# Side-chain choices on a helical phasin surface

The target is a phasin family protein from unclassified Aquisalimonas; the sequence shown may be one domain of it.

Target sequence: MTDQTLTQIQKQLDAMIASPARICSGLMLDHFEQLWTLQCEAARAYTTASLECTRAALDISNPTDIQAYVDNQRRLASKLSELAKNDADTVASLNQTFVLKAQEVAGESARSMSRAAEDGVRQLISAAEQNARSASGVAGQAG

Starting binder sequence: NPEAKIIAIFATTTTTDITKVAPLLGLADDGGDPIDVLRALVDLSNSNTDFLRRALKADDDDDEDELEDLLDEL

Folding the sequences together gives this model.
């Protein structure tokens, strides 16, 4: 009984600590995956635009082409600027969601630790009472 | 070129967020206290969000001097 009680308390404490660590790690990995996905899509868009600029510049062969190039560059810059602002809004939203989830995990971890500590104290008191009862019985037999 | 400044600010800030998140995940895996790592990520997230909102406001106000100041902070 005493060995089983100590093992149960240790197992419960490990689960309380390991469970918050697993939840925090999962939250961090999900956040990284979302940011990484956004970064990859953004990098593709910026690279595609850079290649379009370069190819358009190579197609300039006379003065008339210069005006069309300038117009296309203005269109592309405006499109990339809007994409960058949308990406910034998305990052801000992902960060806000992450902060809210992180605060929830921190609060639940604190409540879980308080419950585990209370339960552990109760189990230790119960084990001490059982040991005292056993020791009293042994002393009674010896005496 | 205000559009180039805006693109550079947002692209760099997004990249910086990724660059700083990955090492913090490594610390959590190497036995660092997950709550401390989580707090560091929250602080990074709040800081980057504040920076991005300053940039969005500066762009809405057509404040090219503020955009240049923000670019210099990166």
């Amino acid at each position: 009984m005493t060995d089983q009680t100590l093992t149960q308390i240790q197992k419960q404490l490990d689960a309380m600590i390991a469970s918050p660590a697993r939840i925090c790690s999962g939250l961090m990995l999900d956040h990284f995956e979302q940011l990484w996905t956004l970064q990859c899509e953004a990098a593709r868009a910026y690279t595609t635009a850079s290649l379009e600029c370069t190819r358009a510049a190579l197609d300039i062969s006379n003065p008339t082409d210069i005006q069309a190039y300038v117009d296309n560059q203005r269109r592309l810059a405006s499109k990339l600027s809007e994409l960058a602002k949308n990406d910034a809004d998305t990052v801000a939203s992902l960060n806000q969601t992450f902060v809210l989830k992180a605060q929830e995990v921190a609060g639940e971890s604190a409540r879980s630790m308080s419950r585990a500590a209370e339960d552990g104290v109760r189990q230790l008191i119960s084990a001490a009472e059982q040991n005292a009862r056993s020791a009293s019985g042994v002393a009674g037999q010896a005496g | 070129n205000p559009e180039a400044k805006i693109i550079a600010i947002f692209a760099t800030t997004t990249t910086t967020d990724i660059t700083k998140v990955a090492p913090l995940l490594g610390l959590a895996d190497d036995g660092g206290d997950p709550i401390d790592v989580l707090r560091a990520l929250v602080d990074l997230s709040n800081s980057n969000t504040d920076f991005l909102r300053r940039a969005l406001k500066a762009d809405d106000d057509d404040d090219e001097d503020e955009l240049e100041d923000l670019l210099d902070e990166l």

The structures here are computed, and every gain or loss in binding is a model's prediction, not a laboratory observation.

## Leu25 and Leu52

The first variant carried Leu25Val. In the starting design, the first parent, Leu25 lies in the binder's helix 1 and packed against the target's Met28 and Phe32. My guess is that Leu25Val weakens binding, so the parent stayed. The model gave no trustworthy placement for the variant, so its contacts can't be read. Valine is shorter than leucine, and perhaps fills that hydrophobic site less well.

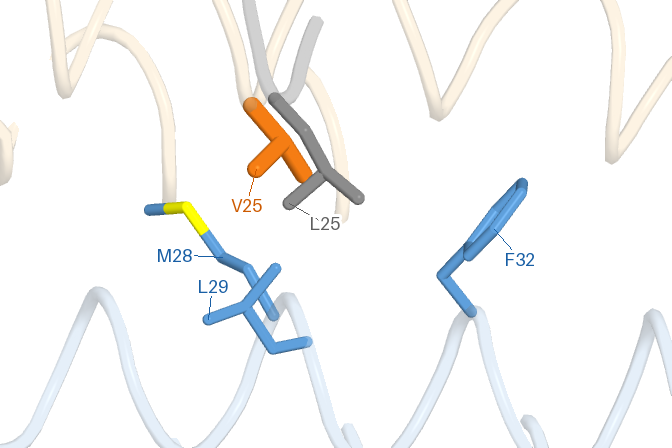
Close-up of Leu25Val, with the old side chain in gray, the new one in orange and the target's Met28, Leu29 and Phe32 in blue. Throughout, dashed lines are the polar contacts of just the one model drawn; the description keeps to bonds found in a majority of the models.

The next variant carried Leu52Gly in helix 2, where the binder's leucine packed on the target's Ala88 and Val91. Predicted affinity class for Leu52Gly: compromised. The parent was kept. The pose was again unreliable, but glycine has no side chain with which to replace leucine's hydrophobic contact, a likely reason for the loss.

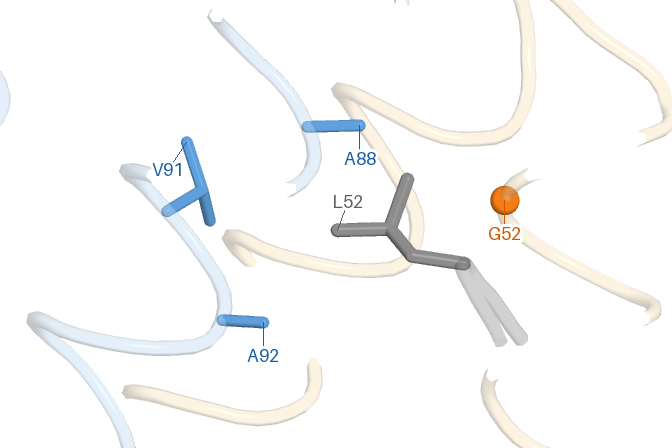
Close-up of Leu52Gly, laid onto the earlier design's pose, with the target's Ala88, Val91 and Ala92.

## From Glu3 to Arg53

Three edits then came together: Ala22Val, Pro34Lys and Leu52Met. In the binder, Ala22 only grazed the target's Phe32, Pro34 packed on Ala21, and Leu52 held Ala88 and Val91. Introduced into the binder, the trio gives a predicted affinity that is compromised, and the parent remained. With no dependable pose, the loss can't be assigned to any one edit.

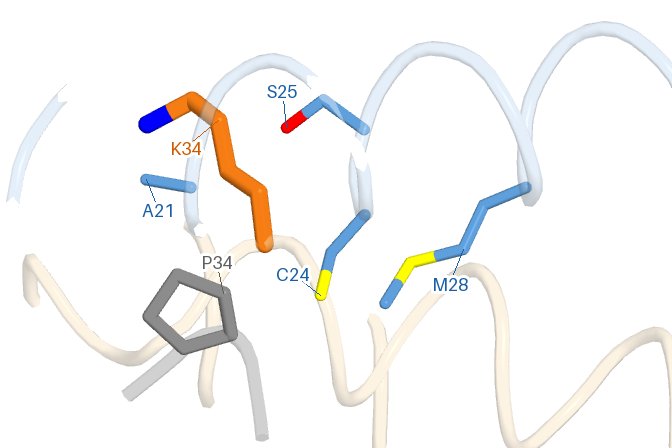
Close-up of Pro34Lys, laid onto the earlier design's pose, with the target's Ala21, Cys24, Ser25 and Met28.

Another variant combined Glu3Ser, Thr15Gln and Leu52Phe. The parent's Glu3, near the start of helix 1, packed on the target's Ala77 and Ser81; Thr15 hydrogen-bonded to Gln39; Leu52 was as before. The combination likely disfavors complex formation, by the model's reckoning, and was not carried forward. Its placement was too uncertain to show which change mattered.

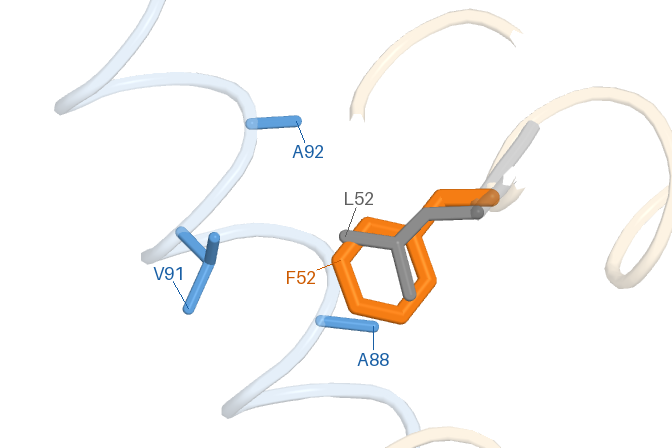
Close-up of Leu52Phe, laid onto the earlier design's pose, with the target's Ala88, Val91 and Ala92.

Next came Ile7Thr with Ile18Val, both in helix 1. Ile7 packed on the target's Leu80, and Ile18 on Leu35, Trp36 and Gln39. My guess is that the pair weakens binding; the parent stood. No reliable pose emerged. Both edits reduce hydrophobic bulk, which may have contributed, but their effects can't be separated.

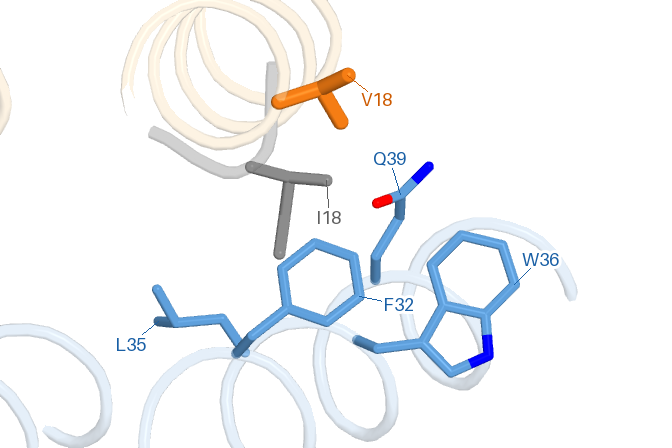
Close-up of Ile18Val with the target's Phe32, Leu35, Trp36 and Gln39.

Glu3Asp and Arg53Lys followed, each preserving charge. Glu3 packed on the target's Ala77 and Ser81, while Arg53, in helix 2, made only a marginal contact with Gln96. Predicted affinity class for the pair: essentially unaltered, so the parent was retained. Asp3 kept both contacts and added a hydrogen bond to Ser81; Lys53 stayed marginal. Keeping the charges probably helped limit the change.

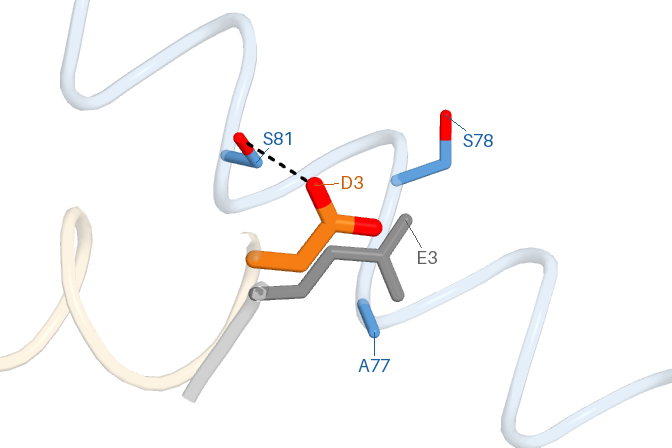
Close-up of Glu3Asp with the target's Ala77, Ser78 and Ser81.

## The middle of helix 2 and the end of helix 1

Leu41Met and Ser45Ala were made together in helix 2. Leu41 packed on the target's Met28 and Phe98. Ser45 packed on Asn95 and also hydrogen-bonded to it through the binder's backbone. Introduced into the binder, the pair gives a predicted affinity that is improved, and this variant became the new parent. Both positions kept their contacts. Elsewhere, the binder's Thr14 gained Gln39 and its Leu25 gained Leu29, but these small changes don't clearly explain the result or divide the credit.

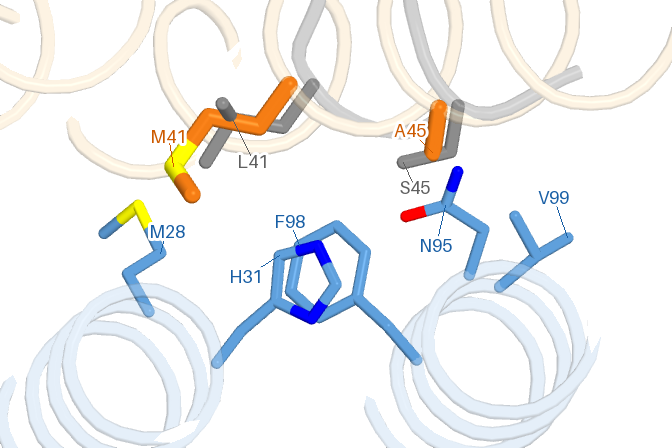
Close-up of Leu41Met and Ser45Ala with the target's Met28, His31, Asn95, Phe98 and Val99.

Ala28Leu was tried alone toward the end of helix 1, where the binder's alanine had no steady target contact. The edit likely favors complex formation, according to the model, and the variant became the parent. Leu28 now packed on the target's Ser25 and Met28, although the binder's Leu52 lost Ala88. The larger hydrophobic side chain probably helped by reaching a surface that alanine had left untouched.

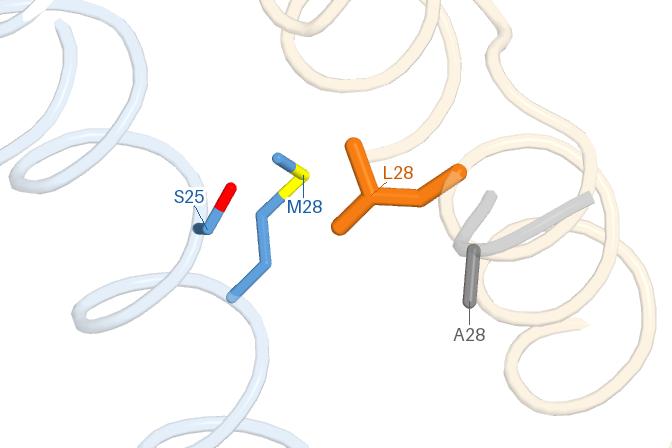
Close-up of Ala28Leu, the old binder laid onto the new pose, with the target's Ser25 and Met28.

## Around Phe32, Val99 and Tyr46

The next variant paired Leu25Gly with Leu52Tyr. In this parent, Leu25 packed on the target's Met28, Leu29 and Phe32, and Leu52 on Val91. My guess is that the pair weakens binding, and the parent was unchanged. Tyr52 gained Ala88, Ala92 and Asp89, the last with a hydrogen bond as well, but Gly25 lost all steady contact and Leu28 lost Ser25. The new polar contact evidently didn't make up for the combined losses.

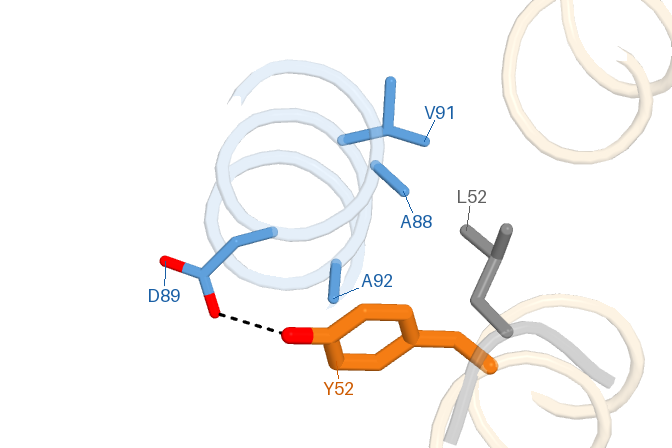
Close-up of Leu52Tyr with the target's Ala88, Asp89, Val91 and Ala92.

Ala22Met, Leu25Val and Val42Ile came next. Ala22 still grazed the target's Phe32, Leu25 held Met28, Leu29 and Phe32, and Val42, in helix 2, packed on Phe98 and Val99. Predicted affinity class for the trio: compromised; the parent held. Met22 packed on Phe32, but Val25 kept only Phe32, and Ile42 exchanged Phe98 for Ala102. The shorter side chain at 25 is a plausible contributor, though the trio doesn't isolate it.

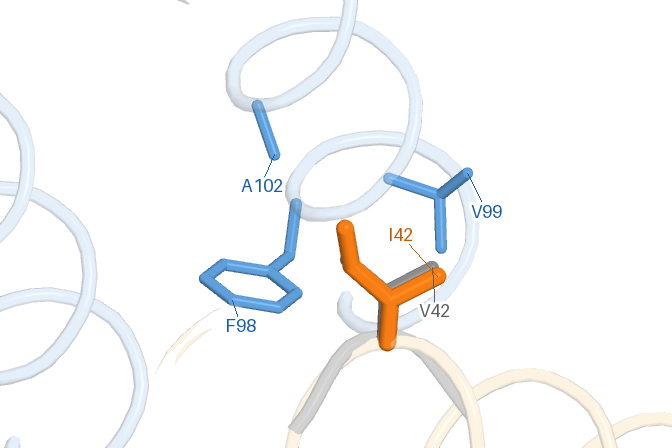
Close-up of Val42Ile with the target's Phe98, Val99 and Ala102.

Ile6Val, Phe10Trp and Ala45Ser formed another trio. Ile6 packed on the target's Ser81 and Lys85, Phe10 on Ala84, Lys85 and Ala88, and Ala45 on Asn95, with its backbone hydrogen bond. Introduced into the binder, these edits give a predicted affinity that is severely compromised, and the parent was kept. Ser45 preserved its contacts. Val6 made only marginal ones, while Trp10 kept Ala84 but exchanged Lys85 and Ala88 for Ala42, Tyr46 and Asp87. Tryptophan's bulk may have disturbed the packing here.

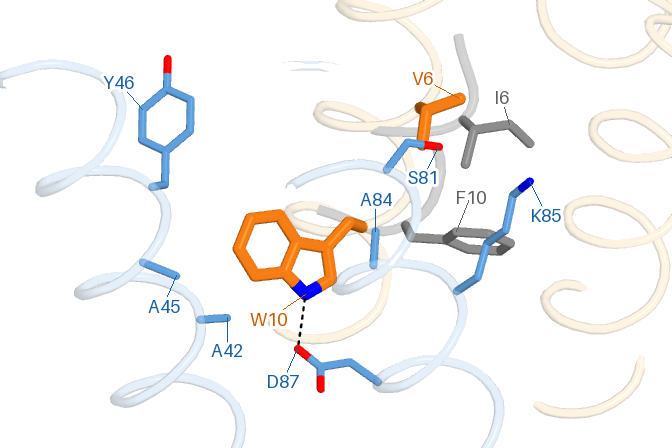
Close-up of Phe10Trp and Ile6Val with the target's Ala42, Ala45, Tyr46, Ser81, Ala84, Lys85 and Asp87.

Glu3Leu, Ala22Leu and Asn46Glu were then combined. Glu3 packed on the target's Ala77 and Ser81; Ala22 and Asn46 had only marginal contacts, with Phe32 and Val99 respectively. The trio likely disfavors complex formation, again as a prediction, and the parent remained. Leu22 packed on Phe32, but Leu3 lost steady contact, Ala11 lost Tyr46 and Ile18 lost Phe32. Glu46 stayed marginal. Swapping a charged side chain for a greasy one at position 3 may have hurt.

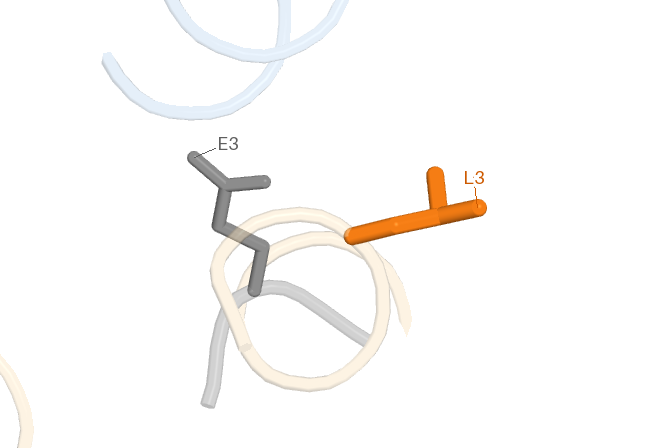
Close-up of Glu3Leu, the old binder laid onto the new pose, with no target residue close enough to be drawn.

## Along helix 2 to Asp59

Val42Ala, Ala45Met and Asp59Asn came as a set. Val42 packed on the target's Phe98 and Val99, Ala45 on Asn95, and Asp59 formed a salt bridge with Lys85. My guess is that the set leaves binding about unchanged, so the parent stayed. Ala42 made only weak contacts and Asn59 lost the salt bridge, while Met45 kept Asn95 and added His31 and Phe98. The larger side chain at 45 may have offset losses elsewhere.

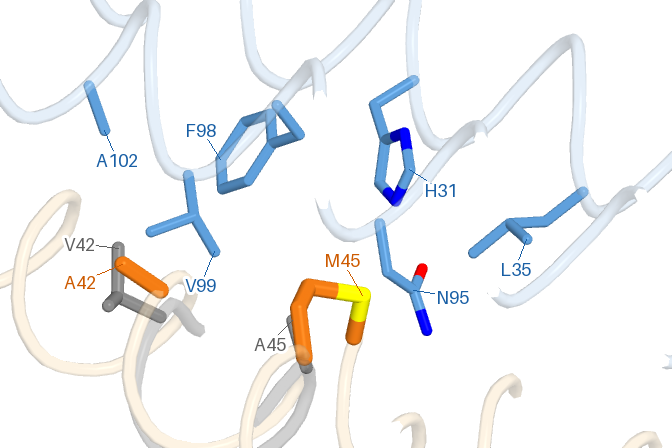
Close-up of Ala45Met and Val42Ala with the target's His31, Leu35, Asn95, Phe98, Val99 and Ala102.

Asp59Pro tested that position alone, starting from the same salt bridge to the target's Lys85. Predicted affinity class for Asp59Pro: severely compromised. The parent held. Pro59 had no steady contact, and the binder's Ala11 and Leu38 lost Tyr46 and Cys24. Since Asn59 also lost the salt bridge without a clear penalty in its set, proline's tendency to disrupt helices is a likelier cause than lost charge alone.

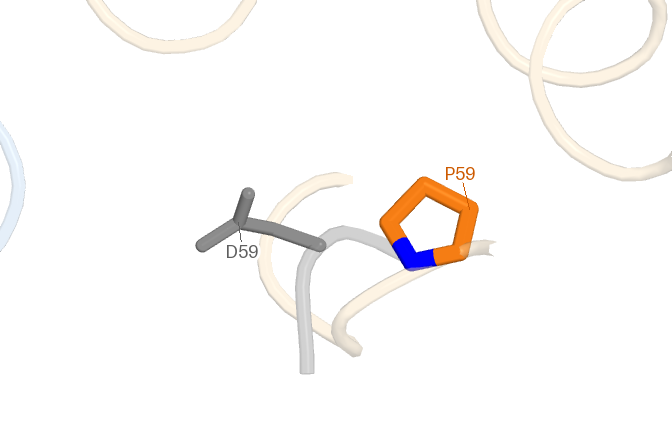
Close-up of Asp59Pro, the old binder laid onto the new pose, with no target residue close enough to be drawn.

Leu38Phe was also a single edit in helix 2. Leu38 packed on the target's Cys24, Met28, Phe98 and Ala102. Introduced into the binder, Leu38Phe gives a predicted affinity that is roughly conserved, and the parent was not replaced. Phe38 kept all four contacts and added Leu27, so this hydrophobic site appears to accept an aromatic ring without clear benefit.

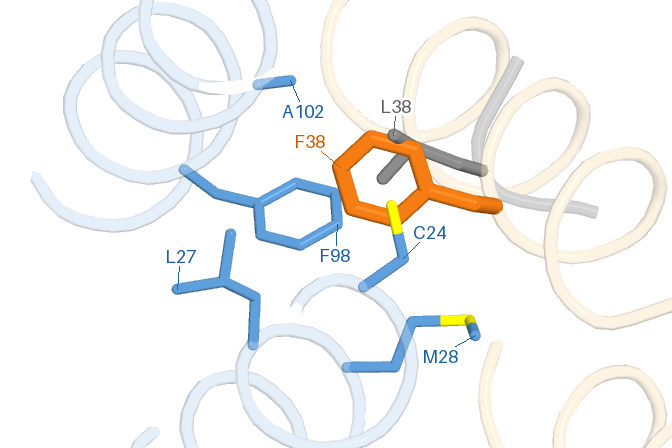
Close-up of Leu38Phe with the target's Cys24, Leu27, Met28, Phe98 and Ala102.

## The first half of helix 1

Ile7Thr, Phe10Val and Thr15Ala were made together. Ile7 packed on the target's Ala77, Leu80 and Ser81, Phe10 on Ala84, Lys85 and Ala88, and Thr15 hydrogen-bonded to Gln39. The trio likely favors complex formation, in the model's view, and was carried forward. Thr7 packed on Ala84 and its side chain hydrogen-bonded to Ser81's backbone. Val10 kept Ala84 and Ala88, Ala15 barely met Gln39, and Leu52 regained Ala88. Smaller side chains may suit this alanine-rich stretch, but the credit can't be divided.

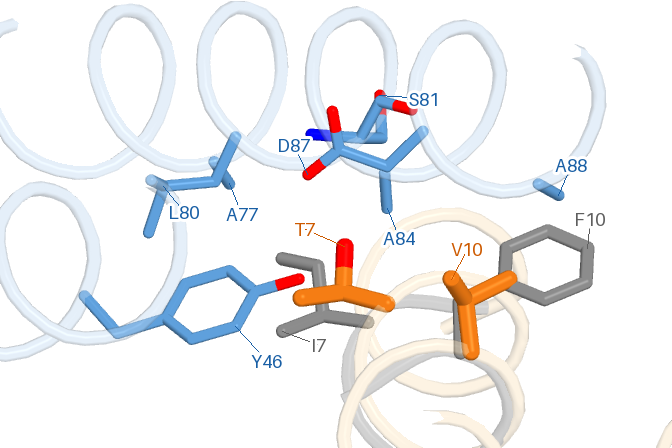
Close-up of Ile7Thr and Phe10Val with the target's Tyr46, Ala77, Leu80, Ser81, Ala84, Asp87 and Ala88.

## The final complex

That last variant was the best overall, with binding predicted to be far stronger than the starting design's. It carries Ile7Thr, Phe10Val, Thr15Ala, Ala28Leu, Leu41Met and Ser45Ala.

Final binder sequence: NPEAKITAIVATTTATDITKVAPLLGLLDDGGDPIDVLRAMVDLANSNTDFLRRALKADDDDDEDELEDLLDEL

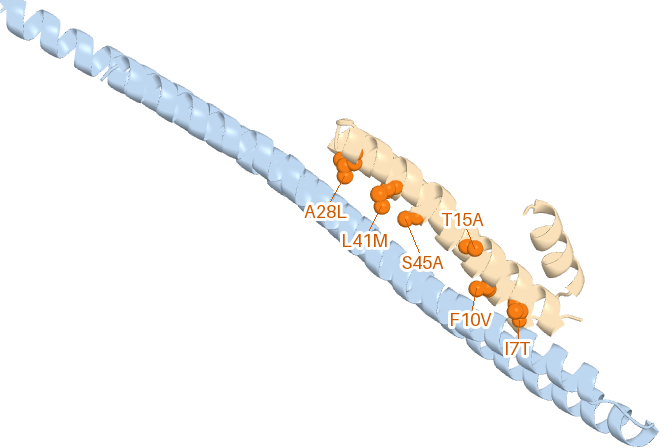
The whole final complex, with the target in pale blue, the binder in pale orange and the side chains that differ from the start as orange spheres.

## What this target wants from a binder

The predictions favor a hydrophobic core. Binder positions 18, 25, 28, 38, 41 and 42 meet a surface that includes the target's Met28, Phe32, Phe98 and Val99. Leucine is the safest choice at 25, and at 28 it was favored over alanine on its own. Position 38 took leucine or phenylalanine about equally, and methionine at 41 arrived in a favorable pair. Leucine also looks best at 52, against Ala88 and Val91: glycine failed there alone, and methionine, phenylalanine and tyrosine failed in company.

Near Ala84 and Ala88, valine at 10 belonged to a favored trio and tryptophan to a strongly disfavored one, which argues tentatively for modest size. Threonine at 7 appeared in both a favored and a disfavored set, so its value may depend on its partners.

Around the core, polar and charged partners fit: an acidic residue at 3 near Ser78 and Ser81, Thr49 beside Asn95, and Asp59 facing Lys85. That salt bridge is reasonable to keep, though not shown to be essential. The clearest things to avoid are proline at 59 and trimming leucine at 25 or 52.